# Substitutions in a minibinder against a bacterial SRPBCC family protein

Target, a bacterial SRPBCC family protein: MEILQTPENALSHSSVTAIINAPIEKVNIADWLLNLPDAEYQRCSTQHIGAAISTTFDGEPVSLNVETIGDALMVQHYVATVYRPDYCRMLSVSDSITKNGRTKVQVLWELKATKIDDNTTLYTNEIHATATPEMFEYMKEHGIELESAAASRQAASDAHNHEETPNFAKSIENKALTGKYNQPF

Starting minibinder, 93 residues: MRQEQIRRILRRVKADREIRAERFGGEELVDLSGFDEDSDDAEAVAEAMLEYIDEAIDEADDLQQAALLYALFYQLAYVLYPDLSPEEIFRLR

A model of the two together, with the target as the first chain:
């Protein structure tokens, strides 16, 4: 089911870090992500459109995110394969919607907390986007080369990651220190 | 347990719709006020709500509005279709 990223299917790989000014013992990424209000998600990037939380019947947490990445409108269906205070592994087969149509992209989102010192934590926001068989058919139908799609996706994904990661880190920090998210708009 | 799980999702879907309506124009998003999120038969309410959102997706006239409705749709679908994998859920639309 999960597609291993290889040079032949890679669209992007982006990893950005930011500082959380809180002890790692107070940081809970899973609690933060899996209770994240729509408004807080929207505050974390100009490209964030909406967020929602669900669960599968088997109790696996799901984070649904609507956002833009470059010219693509993405509907992310992140199922939590790992959800711990220091690590969430979120796997999605996402809708990617442009003027040309709709296709599917696999997105792996990893959120990590590691200790810097007694009062500070490193947050790492890592994202892999991988072409699906459906996307290869889509690209063939539209005359799109993988190399071109990957270059465009890599640039857009990295720009978005640089914007959202400091804001996620600040939101996680605030919840770690106060137990709350920021107020609605 | 299943009915209460569905009730929790119904409450969340209605709350999320309200937040989005405040930001993006409530009259342009689907109106969910007629669905009773506390119903004894929450599964039937969720099924009806899902069909209503599905029709709204087909009628949406811009991509952002449609994408927000997709998110509401999938919130319900995950709880309504326990025998479907996440991959099968992604393909309902």
């Amino acid at each position: 089911m999960e597609i291993l990223q290889t040079p032949e299917n890679a669209l992007s790989h982006s990893s950005v870090t930011a500082i959380i000014n809180a002890p790692i013992e107070k940081v809970n990424i899973a609690d933060w992500l899996l209770n994240l209000p729509d408004a807080e998600y929207q505050r974390c990037s100009t490209q964030h459109i909406g967020a929602a939380i669900s669960t599968t019947f088997d109790g696996e947490p799901v984070s649904l995110n609507v956002e833009t990445i470059g010219d693509a409108l993405m509907v992310q269906h992140y199922v939590a394969t790992v959800y711990r205070p220091d690590y969430c592994r979120m796997l999605s087969v996402s809708d990617s919607i442009t003027k040309n149509g709709r296709t599917k992209v696999q997105v792996l989102w990893e959120l990590k907390a590691t200790k810097i010192d007694d009062n500070t934590t490193l947050y790492t926001n890592e994202i892999h986007a991988t072409a699906t068989p459906e996307m290869f058919e889509y690209m063939k139908e539209h005359g799109i080369e993988l190399e071109s799609a990957a270059a465009s996706r890599q640039a857009a994904s990295d720009a978005h990651n640089h914007e959202e990661t400091p804001n996620f880190a600040k939101s996680i920090e605030n919840k770690a220190l106060t137990g709350k998210y920021n107020q609605p708009f | 347990m299943r009915q209460e799980q569905i009730r929790r999702i119904l409450r969340r879907v209605k709350a999320d719709r309200e937040i989005r309506a405040e930001r993006f124009g409530g009259e342009e998003l689907v109106d969910l006020s007629g669905f009773d999120e506390d119903s004894d038969d929450a599964e039937a309410v969720a099924e009806a709500m899902l069909e209503y959102i599905d029709e709204a997706i087909d009628e949406a006239d811009d991509l952002q509005q449609a994408a927000l409705l997709y998110a509401l749709f999938y919130q319900l679908a995950y709880v309504l279709y326990p025998d479907l994998s996440p991959e099968e859920i992604f393909r309902l639309r």

The site lay mostly on the target's strands, where hydrophobic Val62, Leu64, Leu73, Val75, Val79 and Val93 accompanied His77. Binder helix 3 covered much of this surface, helix 1 ran from target Phe57 to Asp38, and helix 4 reached target Met1 and Lys104. All structures and outcomes here were computed, and none was confirmed by experiment.

Each variant was built on the best design so far, called the parent.

## p.Ile9Ser

With p.Ile9Ser, predicted binding was looser than the parent's. Ile9 in helix 1 had only grazed target Ser54, yet the variant could not be placed reliably. So faint a contact does not explain the loss.

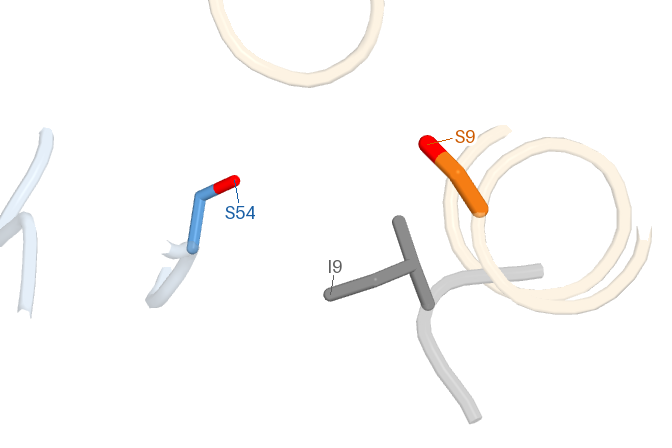
Binder p.Ile9Ser beside target Ser54, with the old side chain gray, the new one orange and target residues blue. Here and below, any dashes link polar atoms that lie close in one sampled model; a bond that most other predictions lack is treated as absent in the text.

## p.Ala67Val

The p.Ala67Val substitution hurt modelled binding. Ala67 had rested against target Leu73, and valine left the docking uncertain. Valine branches close to the backbone, which may suit this position in helix 3 poorly.

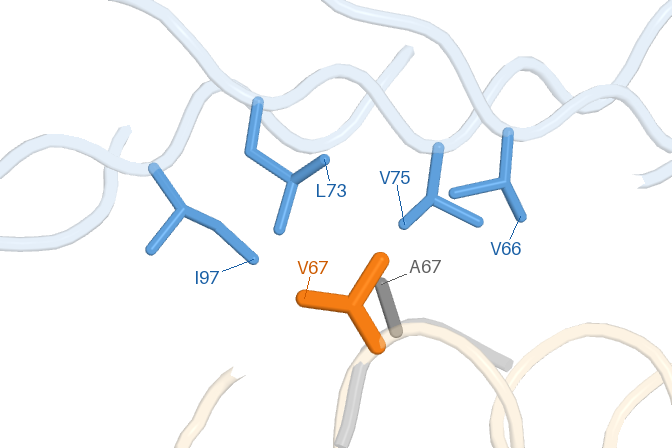
Binder p.Ala67Val, laid onto the parent's pose, with target Val66, Leu73, Val75 and Ile97.

## p.Asp16Ser, p.Arg20Leu, p.Arg23Phe and p.Glu87Val

This variant was predicted to be a worse binder, and its placement was unreliable. Binder Arg20 had formed a salt bridge with target Asp38, and Arg23 a hydrogen bond with target Gln42. Leucine and phenylalanine side chains can make neither, but no single substitution could be blamed.

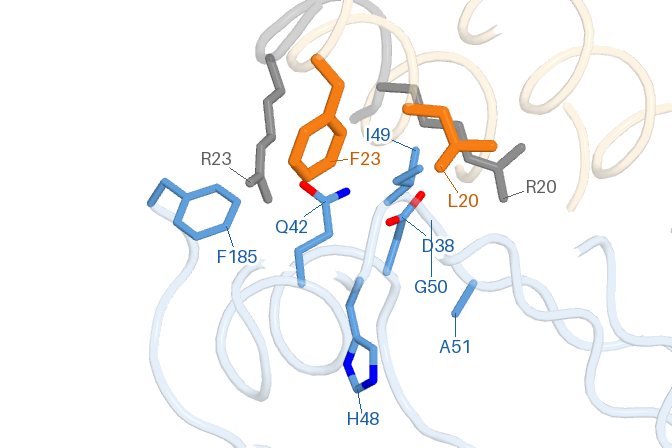
Binder p.Arg23Phe and p.Arg20Leu, laid onto the parent's pose, near target Asp38, Gln42 and Phe185.

## p.Phe90Met

Modelling of p.Phe90Met gave greatly improved binding. Phe90 in helix 4 had contacted target His77 and Val93. Methionine kept both, along with the backbone hydrogen bond to target Lys104, and also reached target Met1, Val79 and Ser92. Elsewhere, binder Tyr78 gained a hydrogen bond to target His77. A flexible chain may fit here more easily than a rigid ring. This variant became the parent.

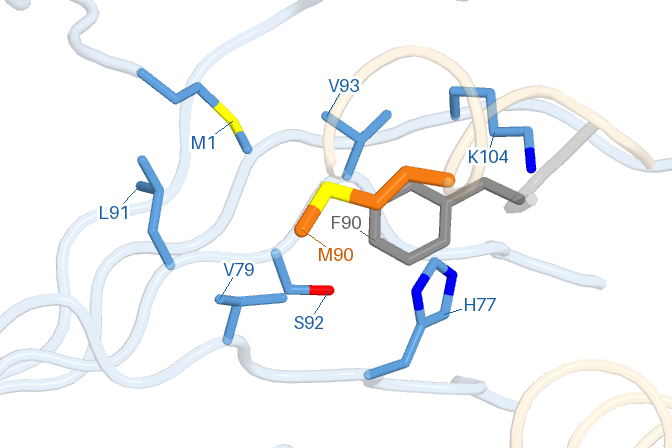
Binder p.Phe90Met among target Met1, His77, Val79, Ser92 and Val93.

## p.Leu68Val, p.Gln75Phe, p.Tyr78Asn and p.Pro86Asn

Binding was expected to be far looser than the parent's, and no dependable complex emerged. Binder Gln75 had hydrogen-bonded to the backbone of target Ile53, while Tyr78 had covered target Thr56, Val62, His77 and Val79. Losing that amide and that ring plausibly mattered, though neither was tested alone.

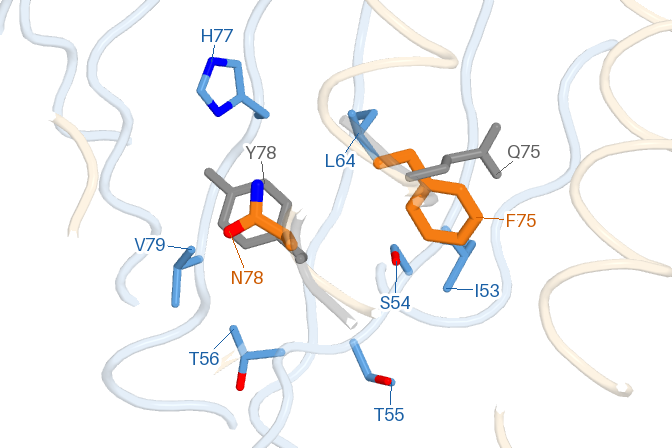
Binder p.Tyr78Asn and p.Gln75Phe, laid onto the parent's pose, near target Ile53, Thr56, Leu64 and His77.

## p.Val79Tyr

The p.Val79Tyr substitution neither helped nor hurt predicted binding. Binder Val79 had skimmed target Thr55 and Phe57, whereas tyrosine lay against Thr56 and Phe57. The fuller contact brought no evident benefit, so the parent stayed.

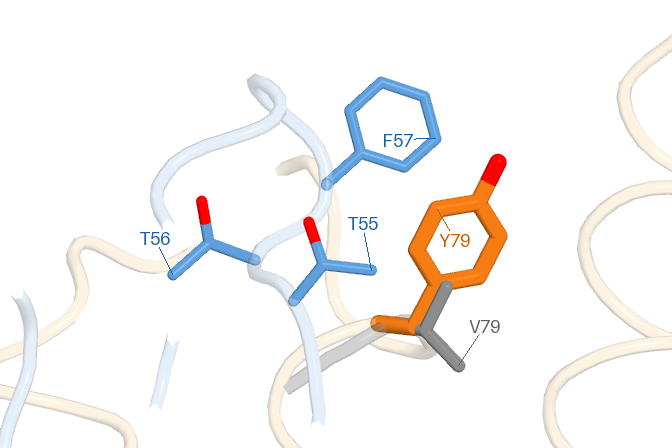
Binder p.Val79Tyr with target Thr55, Thr56 and Phe57.

## p.Arg23Asn

By prediction, p.Arg23Asn made a worse binder. Arg23 had leaned on target Gln42 and hydrogen-bonded to the backbone of target Ile49. Asparagine only brushed target Asp38 and Gln42, suggesting that it was too short to span the gap from helix 1.

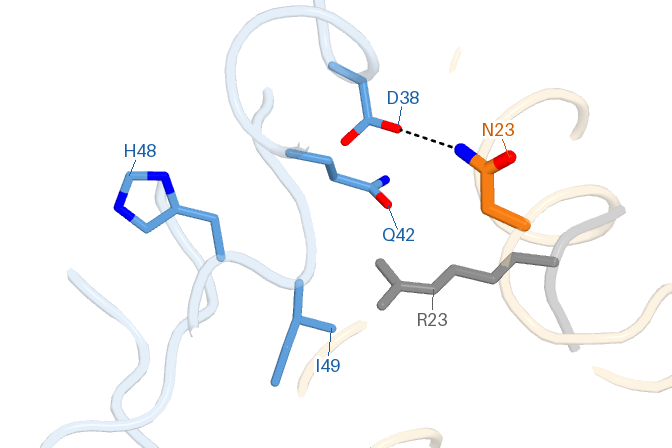
Binder p.Arg23Asn with target Asp38, Gln42, His48 and Ile49.

## p.Arg20Leu, p.Gln64Glu and p.Tyr78Phe

Together these greatly improved computed binding. Binder Leu20 traded arginine's hydrogen bond to the target Ala51 backbone for packing against target Gly50. Glu64 still met target Ile49, and Phe78 kept tyrosine's packing but lost its hydrogen bond to target His77. Leucine may suit the flat surface over a glycine, but the contacts do not clearly explain so large a gain. All three substitutions passed into the new parent.

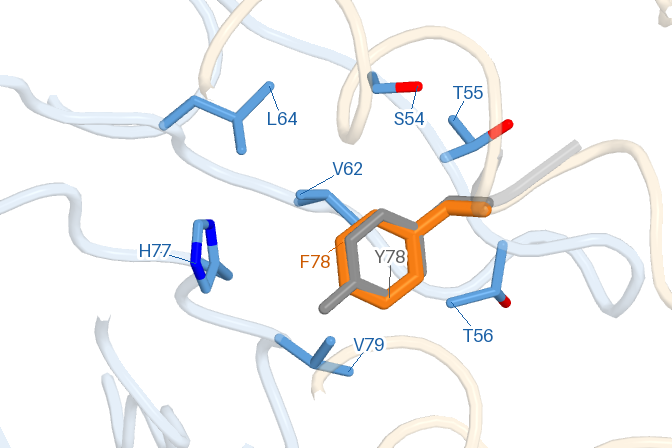
Binder p.Tyr78Phe among target Thr56, Val62, His77 and Val79.

## p.Ala67Leu, p.Leu68Met, p.Glu87Leu and p.Met90Ser

This variant was predicted to bind more loosely than the parent. Leu67 spread beyond target Leu73 to Val66, Val75 and Ile97, and binder Met68 and Leu87 also widened their contacts. Ser90 gave up target Val79 and Ser92 but hydrogen-bonded to His77. Meanwhile, binder Leu20 and Tyr70 lost packing, so the added bulk may have shifted the helices.

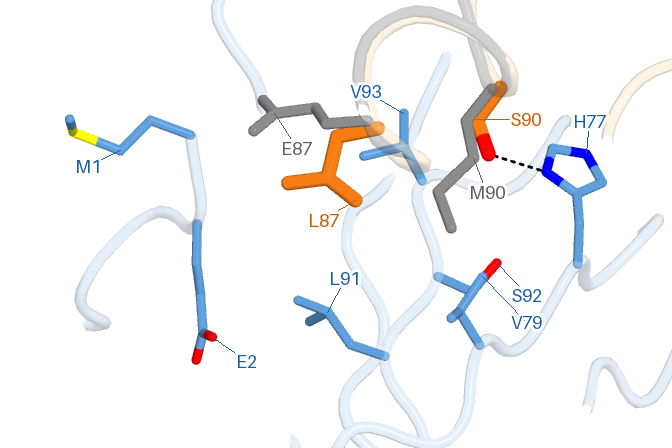
Binder p.Met90Ser and p.Glu87Leu near target Met1, His77, Leu91 and Val93.

## p.Ile19Arg, p.Gln65Lys, p.Phe78Tyr and p.Met90Ser

This combination helped modelled binding and became the parent. Binder Tyr78 regained its hydrogen bond to target His77. Arg19 lay against target Asp38, as isoleucine had, perhaps with a better charge match, while Lys65, like the glutamine before it, made no lasting contact. Ser90 retained only the backbone bond to target Lys104, so methionine's packing was dispensable in this setting. The gain could not be assigned to one substitution.

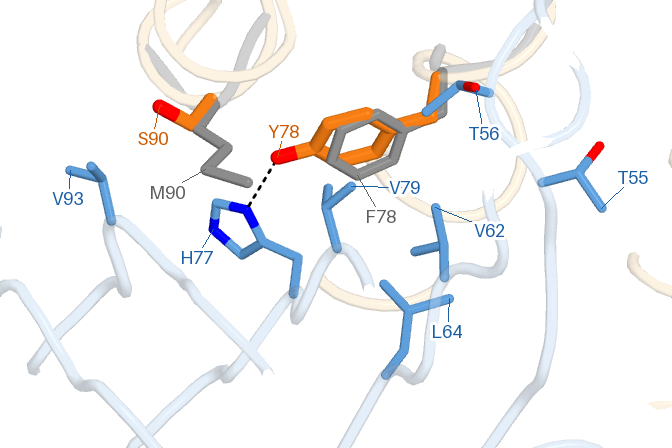
Binder p.Phe78Tyr and p.Met90Ser with target Thr56, Val62, His77, Val79 and Val93.

## p.Tyr70His, p.Gln75Glu, p.Pro82Val and p.Pro86Ala

The prediction suggested a neutral change, and the parent was kept. His70 preserved tyrosine's packing against target Val75, Ile97 and Arg102, without the hydrogen bond to Arg102. Glu75 lost the bond to the target Ile53 backbone but still met Leu64. Val82 stayed on target Phe57, and Ala86 scarcely reached target Val79. Broadly similar shapes may have cushioned the changes.

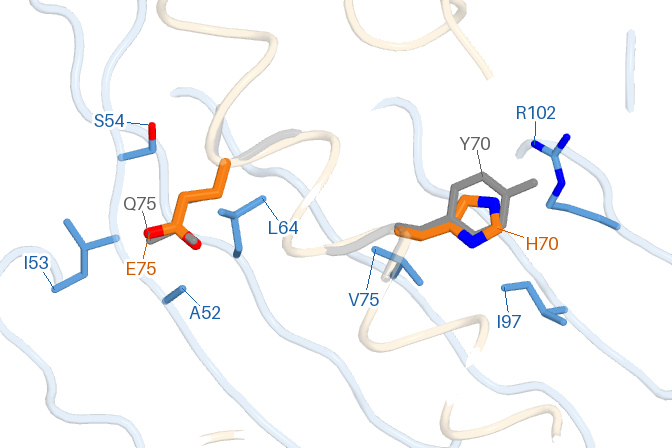
Binder p.Tyr70His and p.Gln75Glu near target Ile53, Leu64, Val75 and Arg102.

## p.Arg19Ser, p.Tyr70Glu and p.Glu87Ala

Modelling showed essentially unaltered binding, and these were not retained. Ser19 added a hydrogen bond to target Asp38, while Ala87 largely let go of target Met1. Glu70 exchanged aromatic packing for a salt bridge with target Arg102 but sat near target Asp95, so attraction and repulsion may have offset each other.

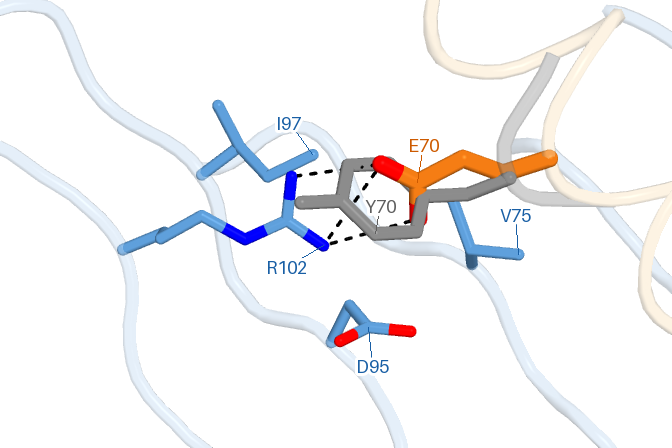
Binder p.Tyr70Glu with target Val75, Asp95, Ile97 and Arg102.

## p.Pro82Phe

With p.Pro82Phe, predicted binding was far looser than the parent's. Pro82, in the loop after helix 3, had nestled against target Phe57, which the larger ring hardly touched. Binder Gln5 also lost its bond to that residue's backbone, and Pro86 its packing against target Val79. Since valine had been tolerated alongside other substitutions, excess bulk seems a likelier cause than the loss of proline's rigidity.

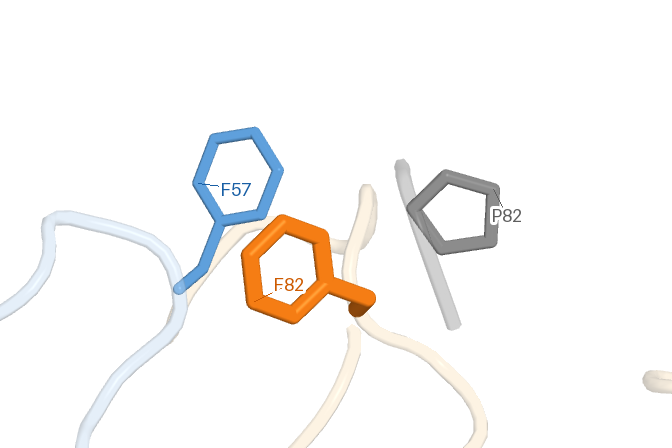
Binder p.Pro82Phe beside target Phe57, with the parent laid onto the new pose.

## p.Tyr74Asp, p.Gln75Arg, p.Ser90Ala and p.Arg93Lys

This set severely hurt computed binding and left no trustworthy arrangement of the complex. Binder Tyr74 had contacted target His77 and hydrogen-bonded to Lys104, while Gln75 had engaged target Ile53, Ser54 and Leu64. Burying charges at these central positions was probably costly, although their effects were not isolated.

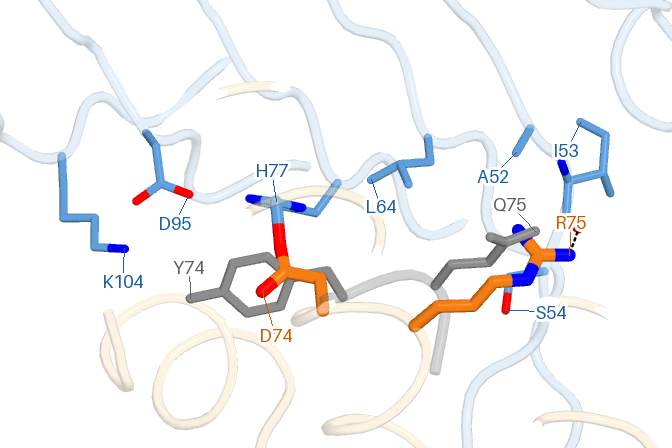
Binder p.Gln75Arg and p.Tyr74Asp near target Ile53, Leu64, His77, Asp95 and Lys104.

## p.Ile9Val, p.Asp16Thr, p.Tyr70Glu and p.Val79Ile

These were predicted to be roughly neutral and were not carried forward. Val9 eased away from target Ser54, Thr16 settled against target Ala52, and Ile79 lost a backbone hydrogen bond with target Thr55. Glu70 again paired with target Arg102 near Asp95. Small gains and losses may have balanced.

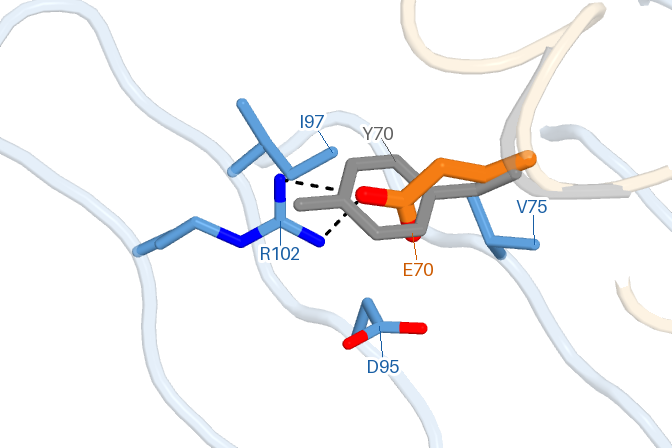
Binder p.Tyr70Glu among target Val75, Asp95, Ile97 and Arg102.

## p.Asp16Met

Modelled binding was about the same with p.Asp16Met, leaving the parent in place. Asp16 had only approached target Ala52 and Ile53, whereas methionine lay along Gly50, Ala51 and Ala52. Binder Glu64 lost its contact with target Ile49, possibly offsetting the new packing.

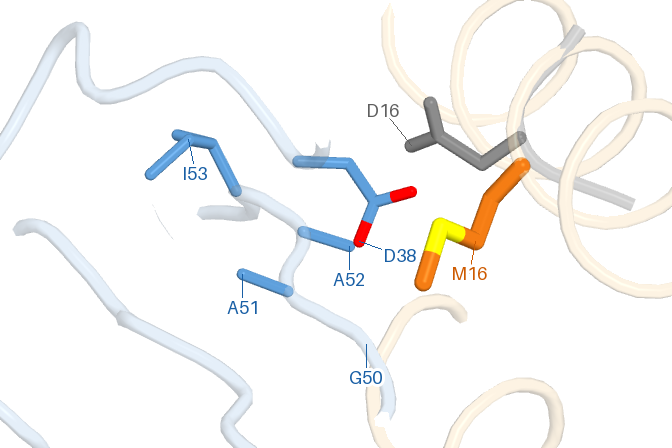
Binder p.Asp16Met with target Asp38, Gly50, Ala51, Ala52 and Ile53.

## p.Gln5Leu, p.Asp16Thr and p.Leu20Thr

Predicted binding was on par with the parent, which was retained. Leu5 replaced hydrogen bonds to the backbone of target Thr56 and Phe57 with packing against Phe57. Thr16 met target Ala52, and Thr20 lost leucine's already faint contacts. These helix 1 positions appeared to accept varied chemistry.

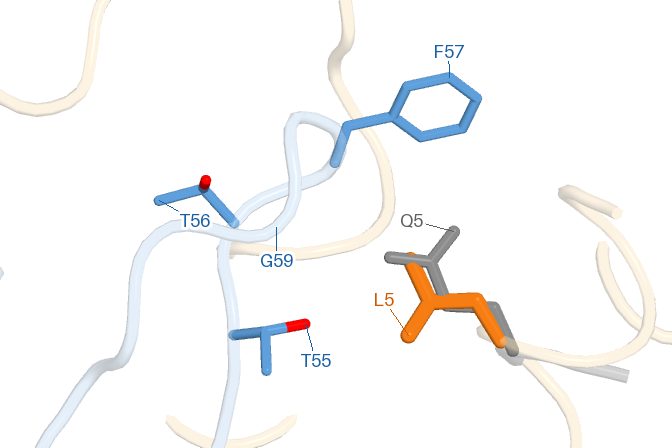
Binder p.Gln5Leu with target Thr55, Thr56, Phe57 and Gly59.

## p.Leu20Glu, p.Leu68Phe, p.Tyr78Asp and p.Arg93Gly

This combination badly hurt predicted binding. Asp78 kept tyrosine's hydrogen bonds but lost its packing against target Val62, His77 and Val79, and Glu20 brought a like charge near target Asp38. Phe68 added contacts and Gly93 kept its backbone bond, yet binder Gln75 lost its hydrogen bonds to target Ile53 and Ser54. Lost aromatic packing and charge repulsion are both plausible contributors.

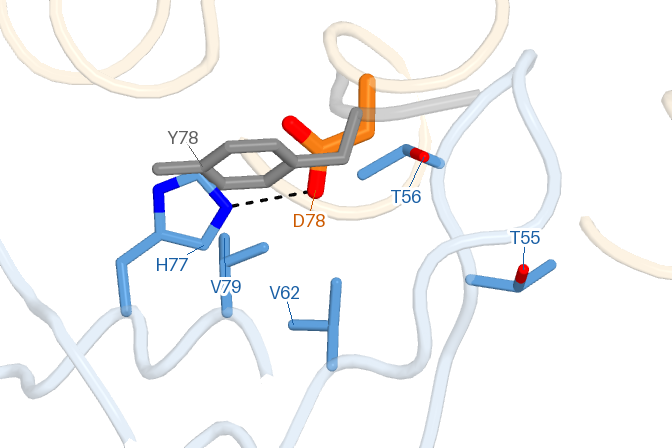
Binder p.Tyr78Asp with target Thr56, Val62, His77 and Val79.

## The final design and what the target favors

The best design carried p.Ile19Arg, p.Arg20Leu, p.Gln64Glu, p.Gln65Lys and p.Phe90Ser relative to the start. Its interface was modelled confidently, and its predicted binding was far better.

Final sequence: MRQEQIRRILRRVKADRERLAERFGGEELVDLSGFDEDSDDAEAVAEAMLEYIDEAIDEADDLEKAALLYALFYQLAYVLYPDLSPEEISRLR

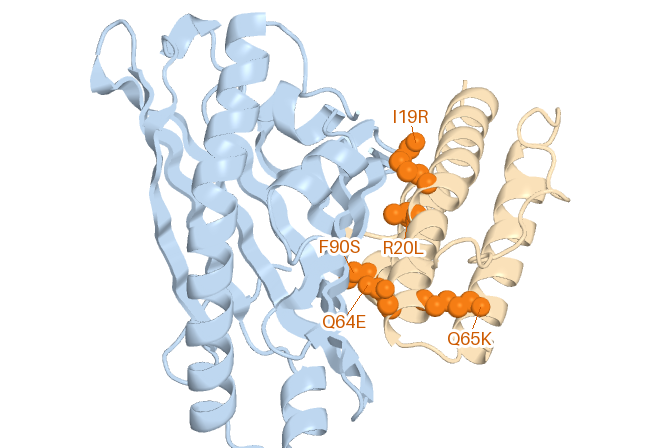
The final complex, with the target pale blue, the binder pale orange and side chains that differ from the start as orange spheres.

The predictions favored an interface carried by binder helix 3. Position 78 was best served by an aromatic ring, tyrosine or phenylalanine, over target Val62, His77 and Val79. Alongside it, the best designs kept aromatic Tyr74, hydrogen-bonding Gln75 and small Ala67.

Around that core, the predictions favored a hydrophobic residue at binder position 9, a long arginine at 23, a compact residue at 82 against target Phe57, and methionine or, in the final combination, serine in place of phenylalanine at 90. Binder positions 5, 16, 70 and 79 were more forgiving.

They disfavored serine at binder position 9, asparagine at 23, valine at 67 and a bulky ring at 82. Combined substitutions also cautioned against small polar residues at 78, aspartate at 74 with arginine at 75, and an acid at 20 near target Asp38. Extra contact alone was an unreliable guide to better predicted binding.